User: How can a small binder grip a surface where greasy side chains lie among charges of both signs? The target is the AlpA family phage regulatory protein from Turicimonas muris.

Target sequence: MYAQEPNLKQIRLKRVAEKLGCSVQRVYELMEEDKEFPIPTRYTARWVSFFECEIDAYIIKKAARTTGESIESLTERLLKASVFCYEYNKRVNKIKPAEVA

Starting 93-residue minibinder: NSDDEKEKKIARRVLASVLQRYESSFKKSGKYDKELARVIAILLLSAADEDTNAESILKRLNSLIKKMSPETAKMLKQIKKSFIKEYKKAKSQ

The predicted pose of the binder on its target:
Amino acid sequence: MYAQEPNLKQIRLKRVAEKLGCSVQRVYELMEEDKEFPIPTRYTARWVSFFECEIDAYIIKKAARTTGESIESLTERLLKASVFCYEYNKRVNKIKPAEVA
Amino acid sequence: NSDDEKEKKIARRVLASVLQRYESSFKKSGKYDKELARVIAILLLSAADEDTNAESILKRLNSLIKKMSPETAKMLKQIKKSFIKEYKKAKSQ
Repeated sequence: MYAQEPNLKQIRLKRVAEKLGCSVQRVYELMEEDKEFPIPTRYTARWVSFFECEIDAYIIKKAARTTGESIESLTERLLKASVFCYEYNKRVNKIKPAEVA
Repeated sequence: NSDDEKEKKIARRVLASVLQRYESSFKKSGKYDKELARVIAILLLSAADEDTNAESILKRLNSLIKKMSPETAKMLKQIKKSFIKEYKKAKSQ
């Protein structure tokens, strides 16, 4: 049996807003109004960030409540869609990541 | 302009300093619960935000005071008072 290691990737407030498809102000409102919204980590006074996995879990949990799906069913559906988009883009539209960086 | 950016930096620095002191005090007194931790996190995000100024800090403090429990609001009023006092002092230096 293999132990799973957590994904520790950190994201900042602007990236959180982007993932949720909302404004930064709306993220502040969610933090104020929804006790389930992830609490960020403070590294220094100027460095406060969120675990991306906690933001992703928040999104999935809210979506599952909206549709009535189990979290497992929703996650599988989104994974299949994500894999399809990745393979489709790779075959049809070439992307040059080095030019973007 | 450069005066606006200087005042923003002062405001953010003062807020971070005030938050650190009160967080320590609340933890020692046993008053640091989940609601207060969440409020402190929100204010720390404000202190880290380059677009934050004194006006936006006060607006957020007032909003949180309205939305939070009476006990948390009381603590936020202390933070607000200290922020105003120390921000004015820092600007005059």

Advisor: It has to cover nonpolar groups while leaving charged ones paired or in water. Every structure and binding outcome here is a computed prediction, not an experimental measurement.

Initially, the binder's second helix lays Ile42 and Leu45 against target Tyr28 and Met31. Binder Glu23, on the first helix, pairs with target Arg42, while binder Lys67, on the third, pairs with target Glu32 and Glu33. Substitutions are always in the binder, and each variant is compared with its parent, the best design so far.

User: What does p.Arg60Gln + p.Met68Tyr do?

Advisor: The calculation disfavors it. In the parent, third-helix Arg60 hydrogen-bonds to target Gln25 and rests against Tyr28, while loop residue Met68 grazes target Glu32. Glutamine has less reach and no charge, which may matter, but the variant cannot be placed reliably on the target.

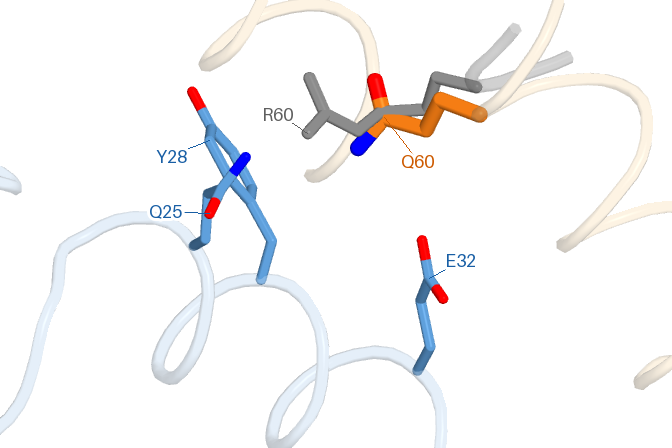
The site of p.Arg60Gln, with the old side chain gray, the new one orange, and target Gln25, Tyr28 and Glu32 blue. These views use one predicted model apiece and draw its polar contacts as dashes; the text follows the consensus of the predictions, so the two can differ.

User: And p.Glu23Arg + p.Leu45Val?

Advisor: The modelled interaction gets weaker, and the binding geometry is uncertain. Arginine puts a like charge where Glu23 pairs with target Arg42. Valine shortens a side chain nestled among target Tyr28, Met31, Pro40, Val48 and Phe50. Either could contribute.

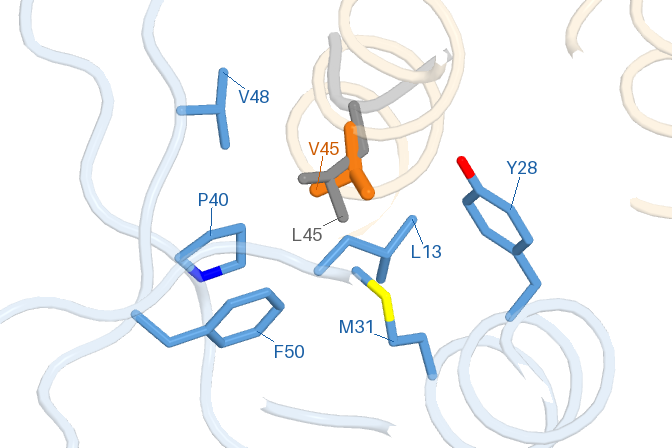
The substitution p.Leu45Val amid target Leu13, Tyr28, Met31, Pro40, Val48 and Phe50.

User: What about p.Glu23Asp + p.Ala41Glu + p.Ala48Leu?

Advisor: It is computed to be unfavorable. The parent's second-helix alanines, Ala41 and Ala48, sit against target Pro40 and Arg46 respectively. Larger residues might crowd them, and aspartate might fall short of target Arg42, but there is no dependable structure to check.

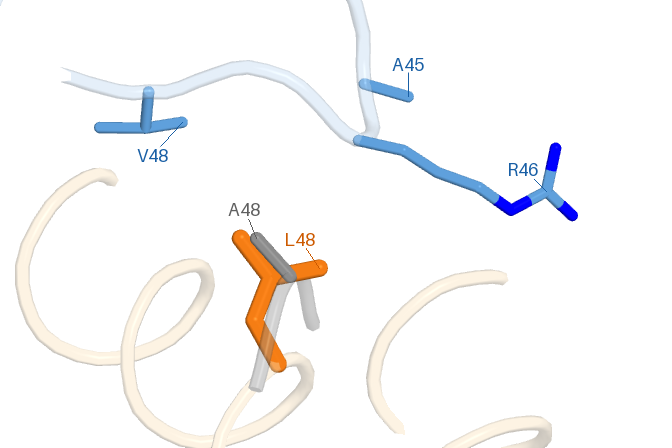
A view of p.Ala48Leu with target Ala45, Arg46 and Val48.

User: How does p.Ala37Gln + p.Leu44Tyr fare?

Advisor: It is strongly favored by the calculation and becomes the parent. Both positions are on the second helix. Residue 37 has no lasting target contact before or after, and Tyr44 lies against target Arg42 as leucine does. An aromatic ring can suit arginine's flat, charged end, though neither substitution is isolated. Nearby, binder Leu45 gains contact with target Leu13, binder Ala48 meets target Val48, and binder Asp49 hydrogen-bonds to target Tyr28.

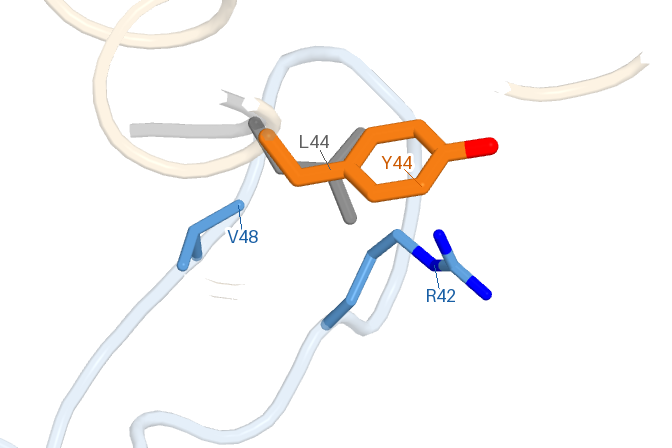
Target Arg42 and Val48 around p.Leu44Tyr.

User: What happens with p.Arg38Phe + p.Glu50Leu?

Advisor: The modelled interaction gets much weaker, with no clear docking arrangement. The parent's second-helix Arg38 hydrogen-bonds to the backbone of target Met31 and touches Lys35, while its loop residue Glu50 forms a salt bridge with target Lys14. Nonpolar replacements can make neither polar link, a plausible cause.

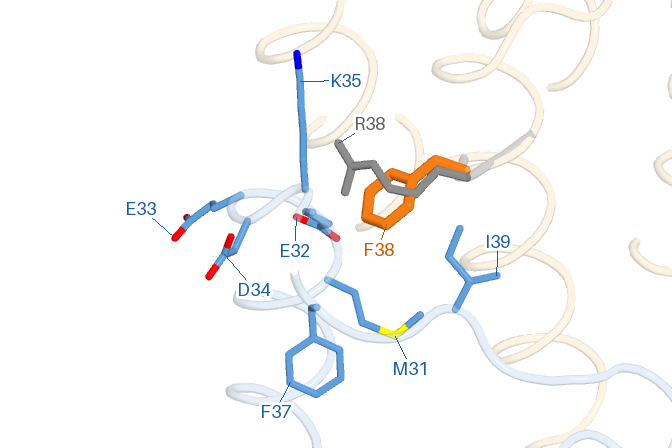
The substitution p.Arg38Phe, overlaid on the parent's pose, near target Met31, Lys35 and Phe37.

User: And p.Leu45Thr + p.Ser46Met?

Advisor: This pair is computed to be favorable and is carried forward. Thr45 keeps leucine's contacts with target Leu13 and Tyr28 but gives up Met31, Val48 and Phe50. Next along the helix, Met46 settles against target Tyr28, which serine only brushes, and binder Ala48 gains target Trp47. Flexible, sulfur-bearing methionine suits aromatic rings and may offset the smaller residue at 45, although the gain belongs to the pair.

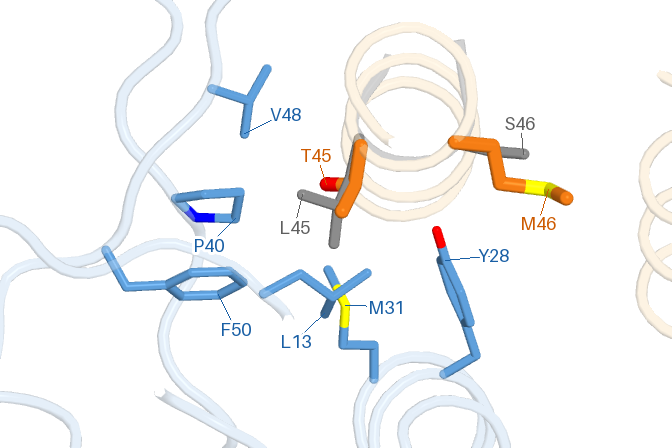
The pair p.Leu45Thr + p.Ser46Met with target Leu13, Tyr28, Met31 and their neighbors.

User: What does p.Tyr44Glu + p.Met68Tyr give?

Advisor: A variant disfavored by the calculation. Glu44 stays against target Arg42 and adds a salt bridge, while Tyr68 hydrogen-bonds to the backbone of target Glu32. However, binder residues 44 and 20 lose target Ala45, and binder Ala16 loses target Arg46. The new polar links may not repay the lost packing.

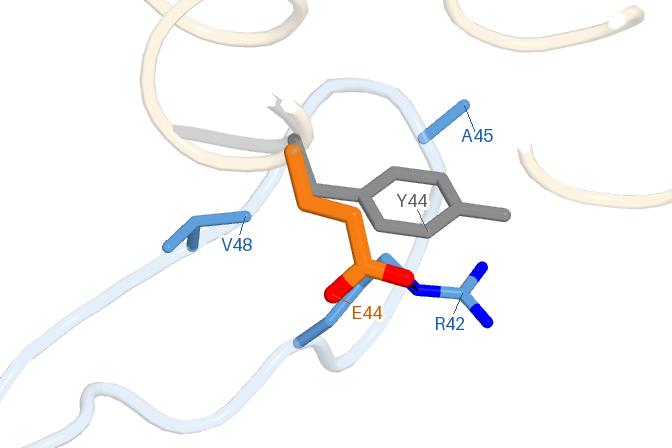
A view of p.Tyr44Glu with target Arg42, Ala45 and Val48.

User: How about p.Lys28Arg + p.Met68Tyr?

Advisor: The modelled interaction is essentially unchanged, so the parent stays. First-helix residue 28 has no persistent target contact in either form. Tyr68 again bonds to the backbone of target Glu32, so an added hydrogen bond need not bring a net gain.

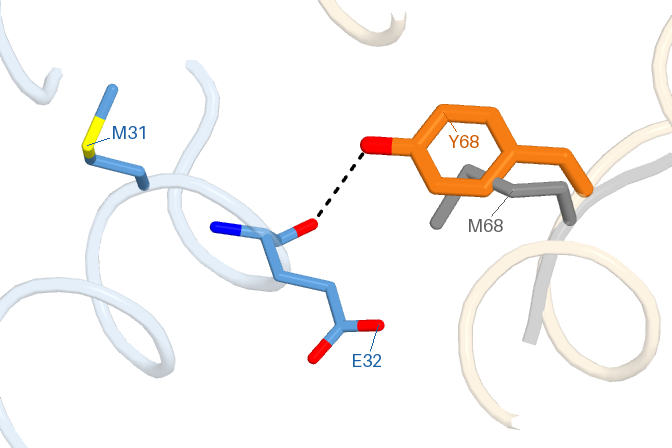
The substitution p.Met68Tyr beside target Met31 and Glu32.

User: And p.Glu23Gly + p.Met68Tyr?

Advisor: That is computed to be unfavorable. Tyr68 makes its backbone bond, but glycine forfeits the salt bridge to target Arg42 and may loosen the first helix. Binder Asp51 also loses its bridge to target Lys14, and contacts with target Ala45 and Trp47 drop away. These losses plausibly outweigh binder Arg38's added contacts with target Lys35 and Ile39.

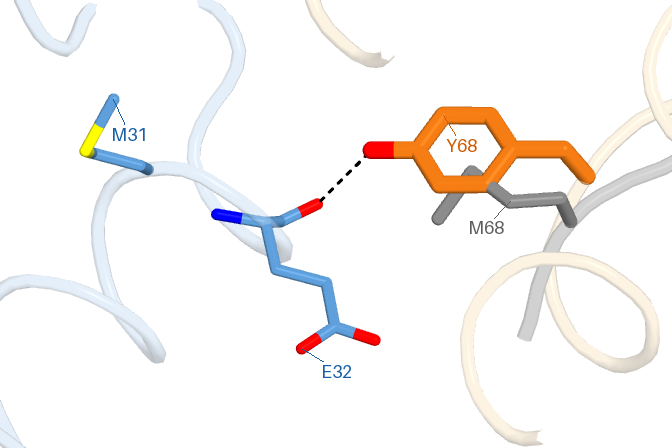
Target Met31 and Glu32 near p.Met68Tyr.

User: What comes of p.Ala47Asp + p.Leu64Lys?

Advisor: It is heavily disfavored by the calculation. In the parent, second-helix Ala47 skims target Ala45 and Arg46, and third-helix Leu64 leans on target Glu32. Both new charges look complementary, but stripping water from them in tight spaces could cost more than pairing returns. The variant's placement is too uncertain to confirm this.

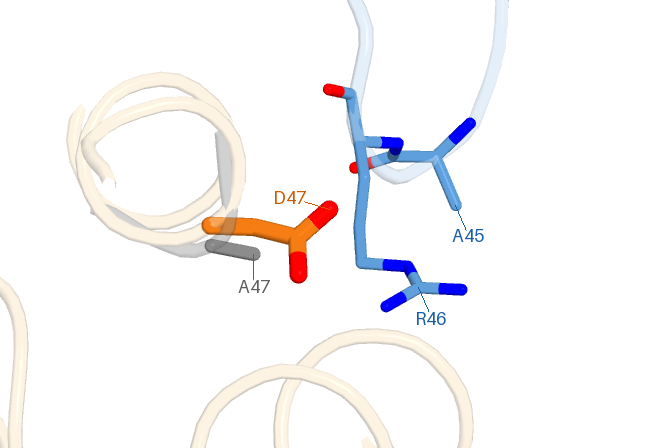
The substitution p.Ala47Asp, superimposed on the parent's pose, with target Ala45 and Arg46.

User: What about p.Asp3Leu + p.Tyr22Lys + p.Met68Tyr?

Advisor: It is computed to be about neutral and is not kept. First-helix positions 3 and 22 do not steadily engage the target before or after. Tyr68 bonds to the backbone of target Glu32, and binder Arg38 gains contacts with target Lys35 and Ile39, without evident benefit.

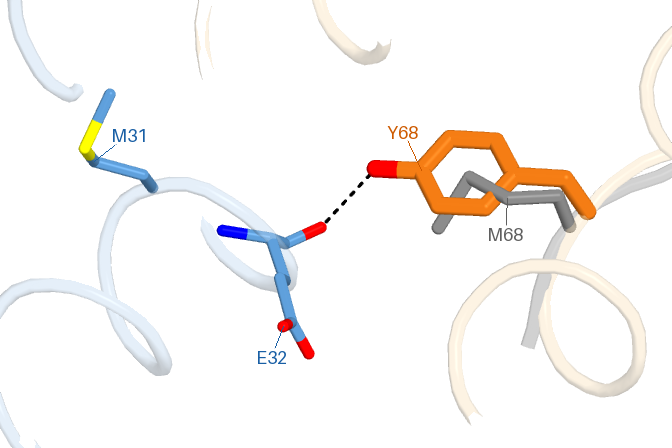
A view of p.Met68Tyr with target Met31 and Glu32.

User: And p.Tyr44Phe + p.Thr45Asn + p.Ala47Ile?

Advisor: The modelled interaction gets far weaker, leaving the new contacts unresolved. Phenylalanine removes a hydroxyl from the ring beside target Arg42 and Ala45, asparagine brings a more polar group toward target Leu13 and Tyr28, and isoleucine adds bulk near target Ala45 and Arg46. Any of these could unsettle the second helix's fit.

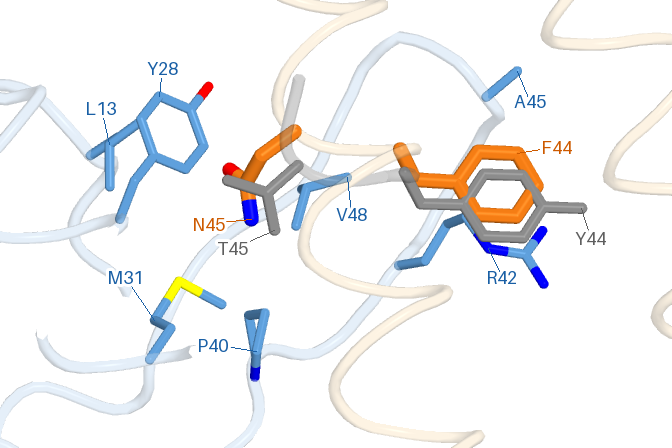
The pair p.Tyr44Phe + p.Thr45Asn with target residues including Leu13, Tyr28, Arg42 and Ala45.

User: How does p.Phe26Ala + p.Val39Ala + p.Met68Tyr do?

Advisor: The modelled interaction gets stronger, making this the parent. Tyr68 now lies against target Glu32 as well as bonding to its backbone. Binder Arg38 adds a bond to the backbone of target Lys35 and contact with Ile39, as it also does in variants that bring no gain. Positions 26 and 39, on the first and second helices, have no steady target contact in either form. Trimming them might let the helices settle differently, but contacts do not fully explain the result.

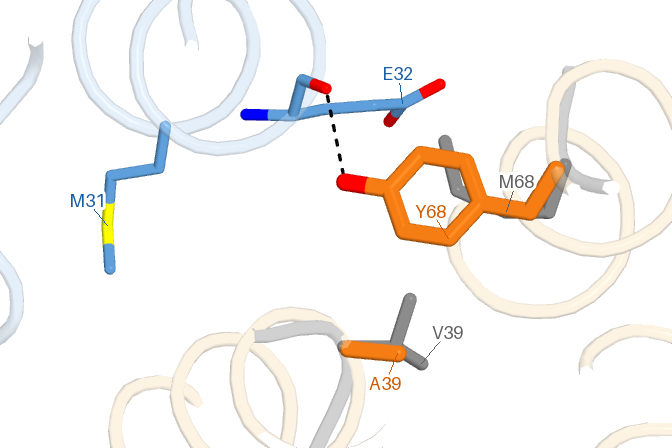
The substitutions p.Val39Ala + p.Met68Tyr with target Met31 and Glu32.

User: What does p.Arg38Phe + p.Arg60Tyr do?

Advisor: The calculation strongly disfavors it and yields no trustworthy arrangement. The parent's Arg38 hydrogen-bonds to the backbones of target Met31, Lys35 and Phe37, while its Arg60 touches target Tyr28 and pairs with Glu32. Aromatic rings offer bulk but cannot reproduce that network or charge, which probably accounts for the loss.

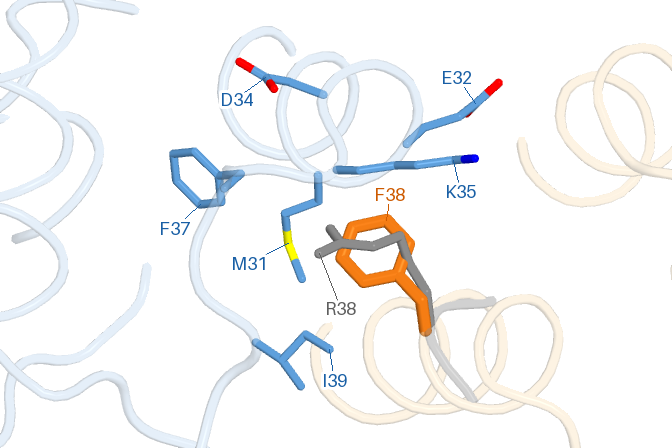
The substitution p.Arg38Phe, laid onto the parent's pose, near target Met31, Lys35, Phe37 and Ile39.

User: And p.Gln20Phe + p.Ala48Lys?

Advisor: It is computed to be unfavorable. On the first helix, Phe20 loses glutamine's faint contact with target Ala45. Lys48 bonds to that residue's backbone and retains target Arg46 and Val48, but loses Trp47. Binder Tyr44 also leaves target Ala45, and binder Asp51 parts from target Lys14, suggesting that lysine's length may disturb a close fit.

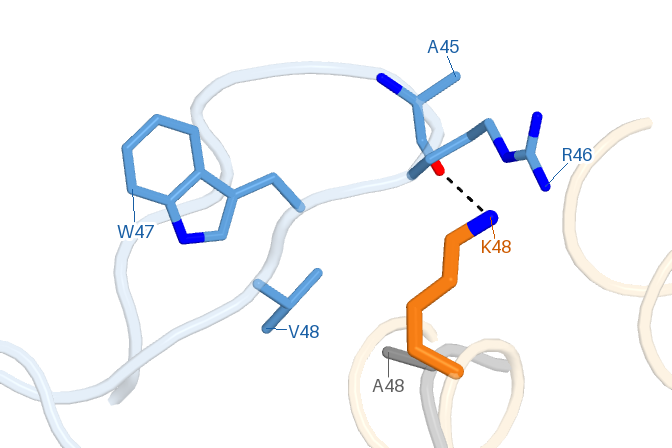
Target Ala45, Arg46, Trp47 and Val48 around p.Ala48Lys.

User: What about p.Arg38Leu + p.Arg60Asn?

Advisor: The modelled interaction gets much weaker, with no well-defined complex. Leucine's side chain cannot donate Arg38's hydrogen bonds to the target backbone, and short, neutral asparagine cannot form Arg60's salt bridge with target Glu32. Both losses may count, but their shares are unknown.

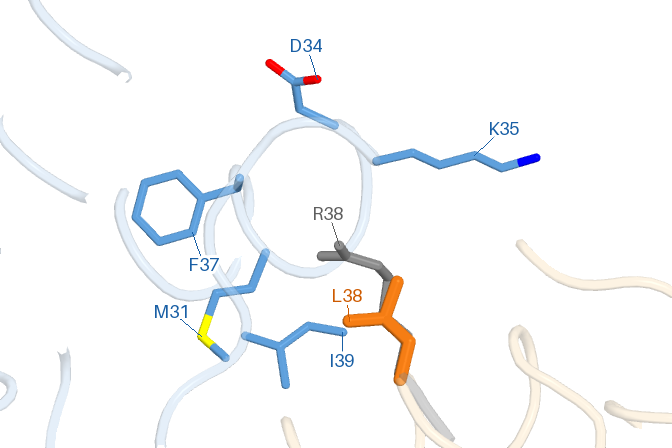
The substitution p.Arg38Leu, overlaid on the parent's pose, with target Met31, Lys35, Phe37 and Ile39.

User: Which design comes out best overall?

Advisor: The one carrying p.Phe26Ala + p.Ala37Gln + p.Val39Ala + p.Leu44Tyr + p.Leu45Thr + p.Ser46Met + p.Met68Tyr. The calculation strongly favors it over the start, and its interface is predicted with confidence.

Final sequence: NSDDEKEKKIARRVLASVLQRYESSAKKSGKYDKELQRAIAILYTMAADEDTNAESILKRLNSLIKKYSPETAKMLKQIKKSFIKEYKKAKSQ

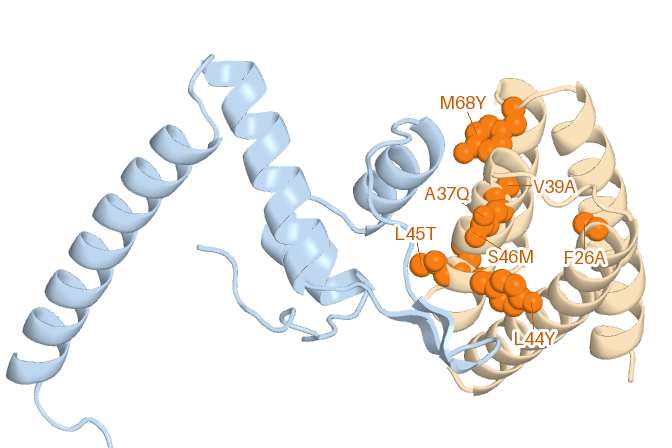
The whole final complex, with the target pale blue, the binder pale orange and the substituted side chains as orange spheres.

User: So what does this target want from a binder?

Advisor: The predictions favor a close-fitting second helix flanked by polar anchors. On that helix, they favor Arg38 donating hydrogen bonds to the target backbone, aromatic Tyr44 against target Arg42, compact Thr45 together with Met46 at target Tyr28, and small residues at 47 and 48.

Around it, the favored design sets acidic Glu23 and Asp51 opposite target Arg42 and Lys14, and bonds Asp49 to target Tyr28. Its basic Arg60 and Lys67, nonpolar Leu64 and hydrogen-bonding Tyr68 surround target Glu32, though Tyr68 accompanies a gain only alongside Ala26 and Ala39.

The predictions disfavor variants that replace binder Arg38, Arg60 or Glu23, enlarge Ala47 or Ala48, or put charge at 41, 44 or 64. Because these substitutions all come in combinations, each preference remains an inference.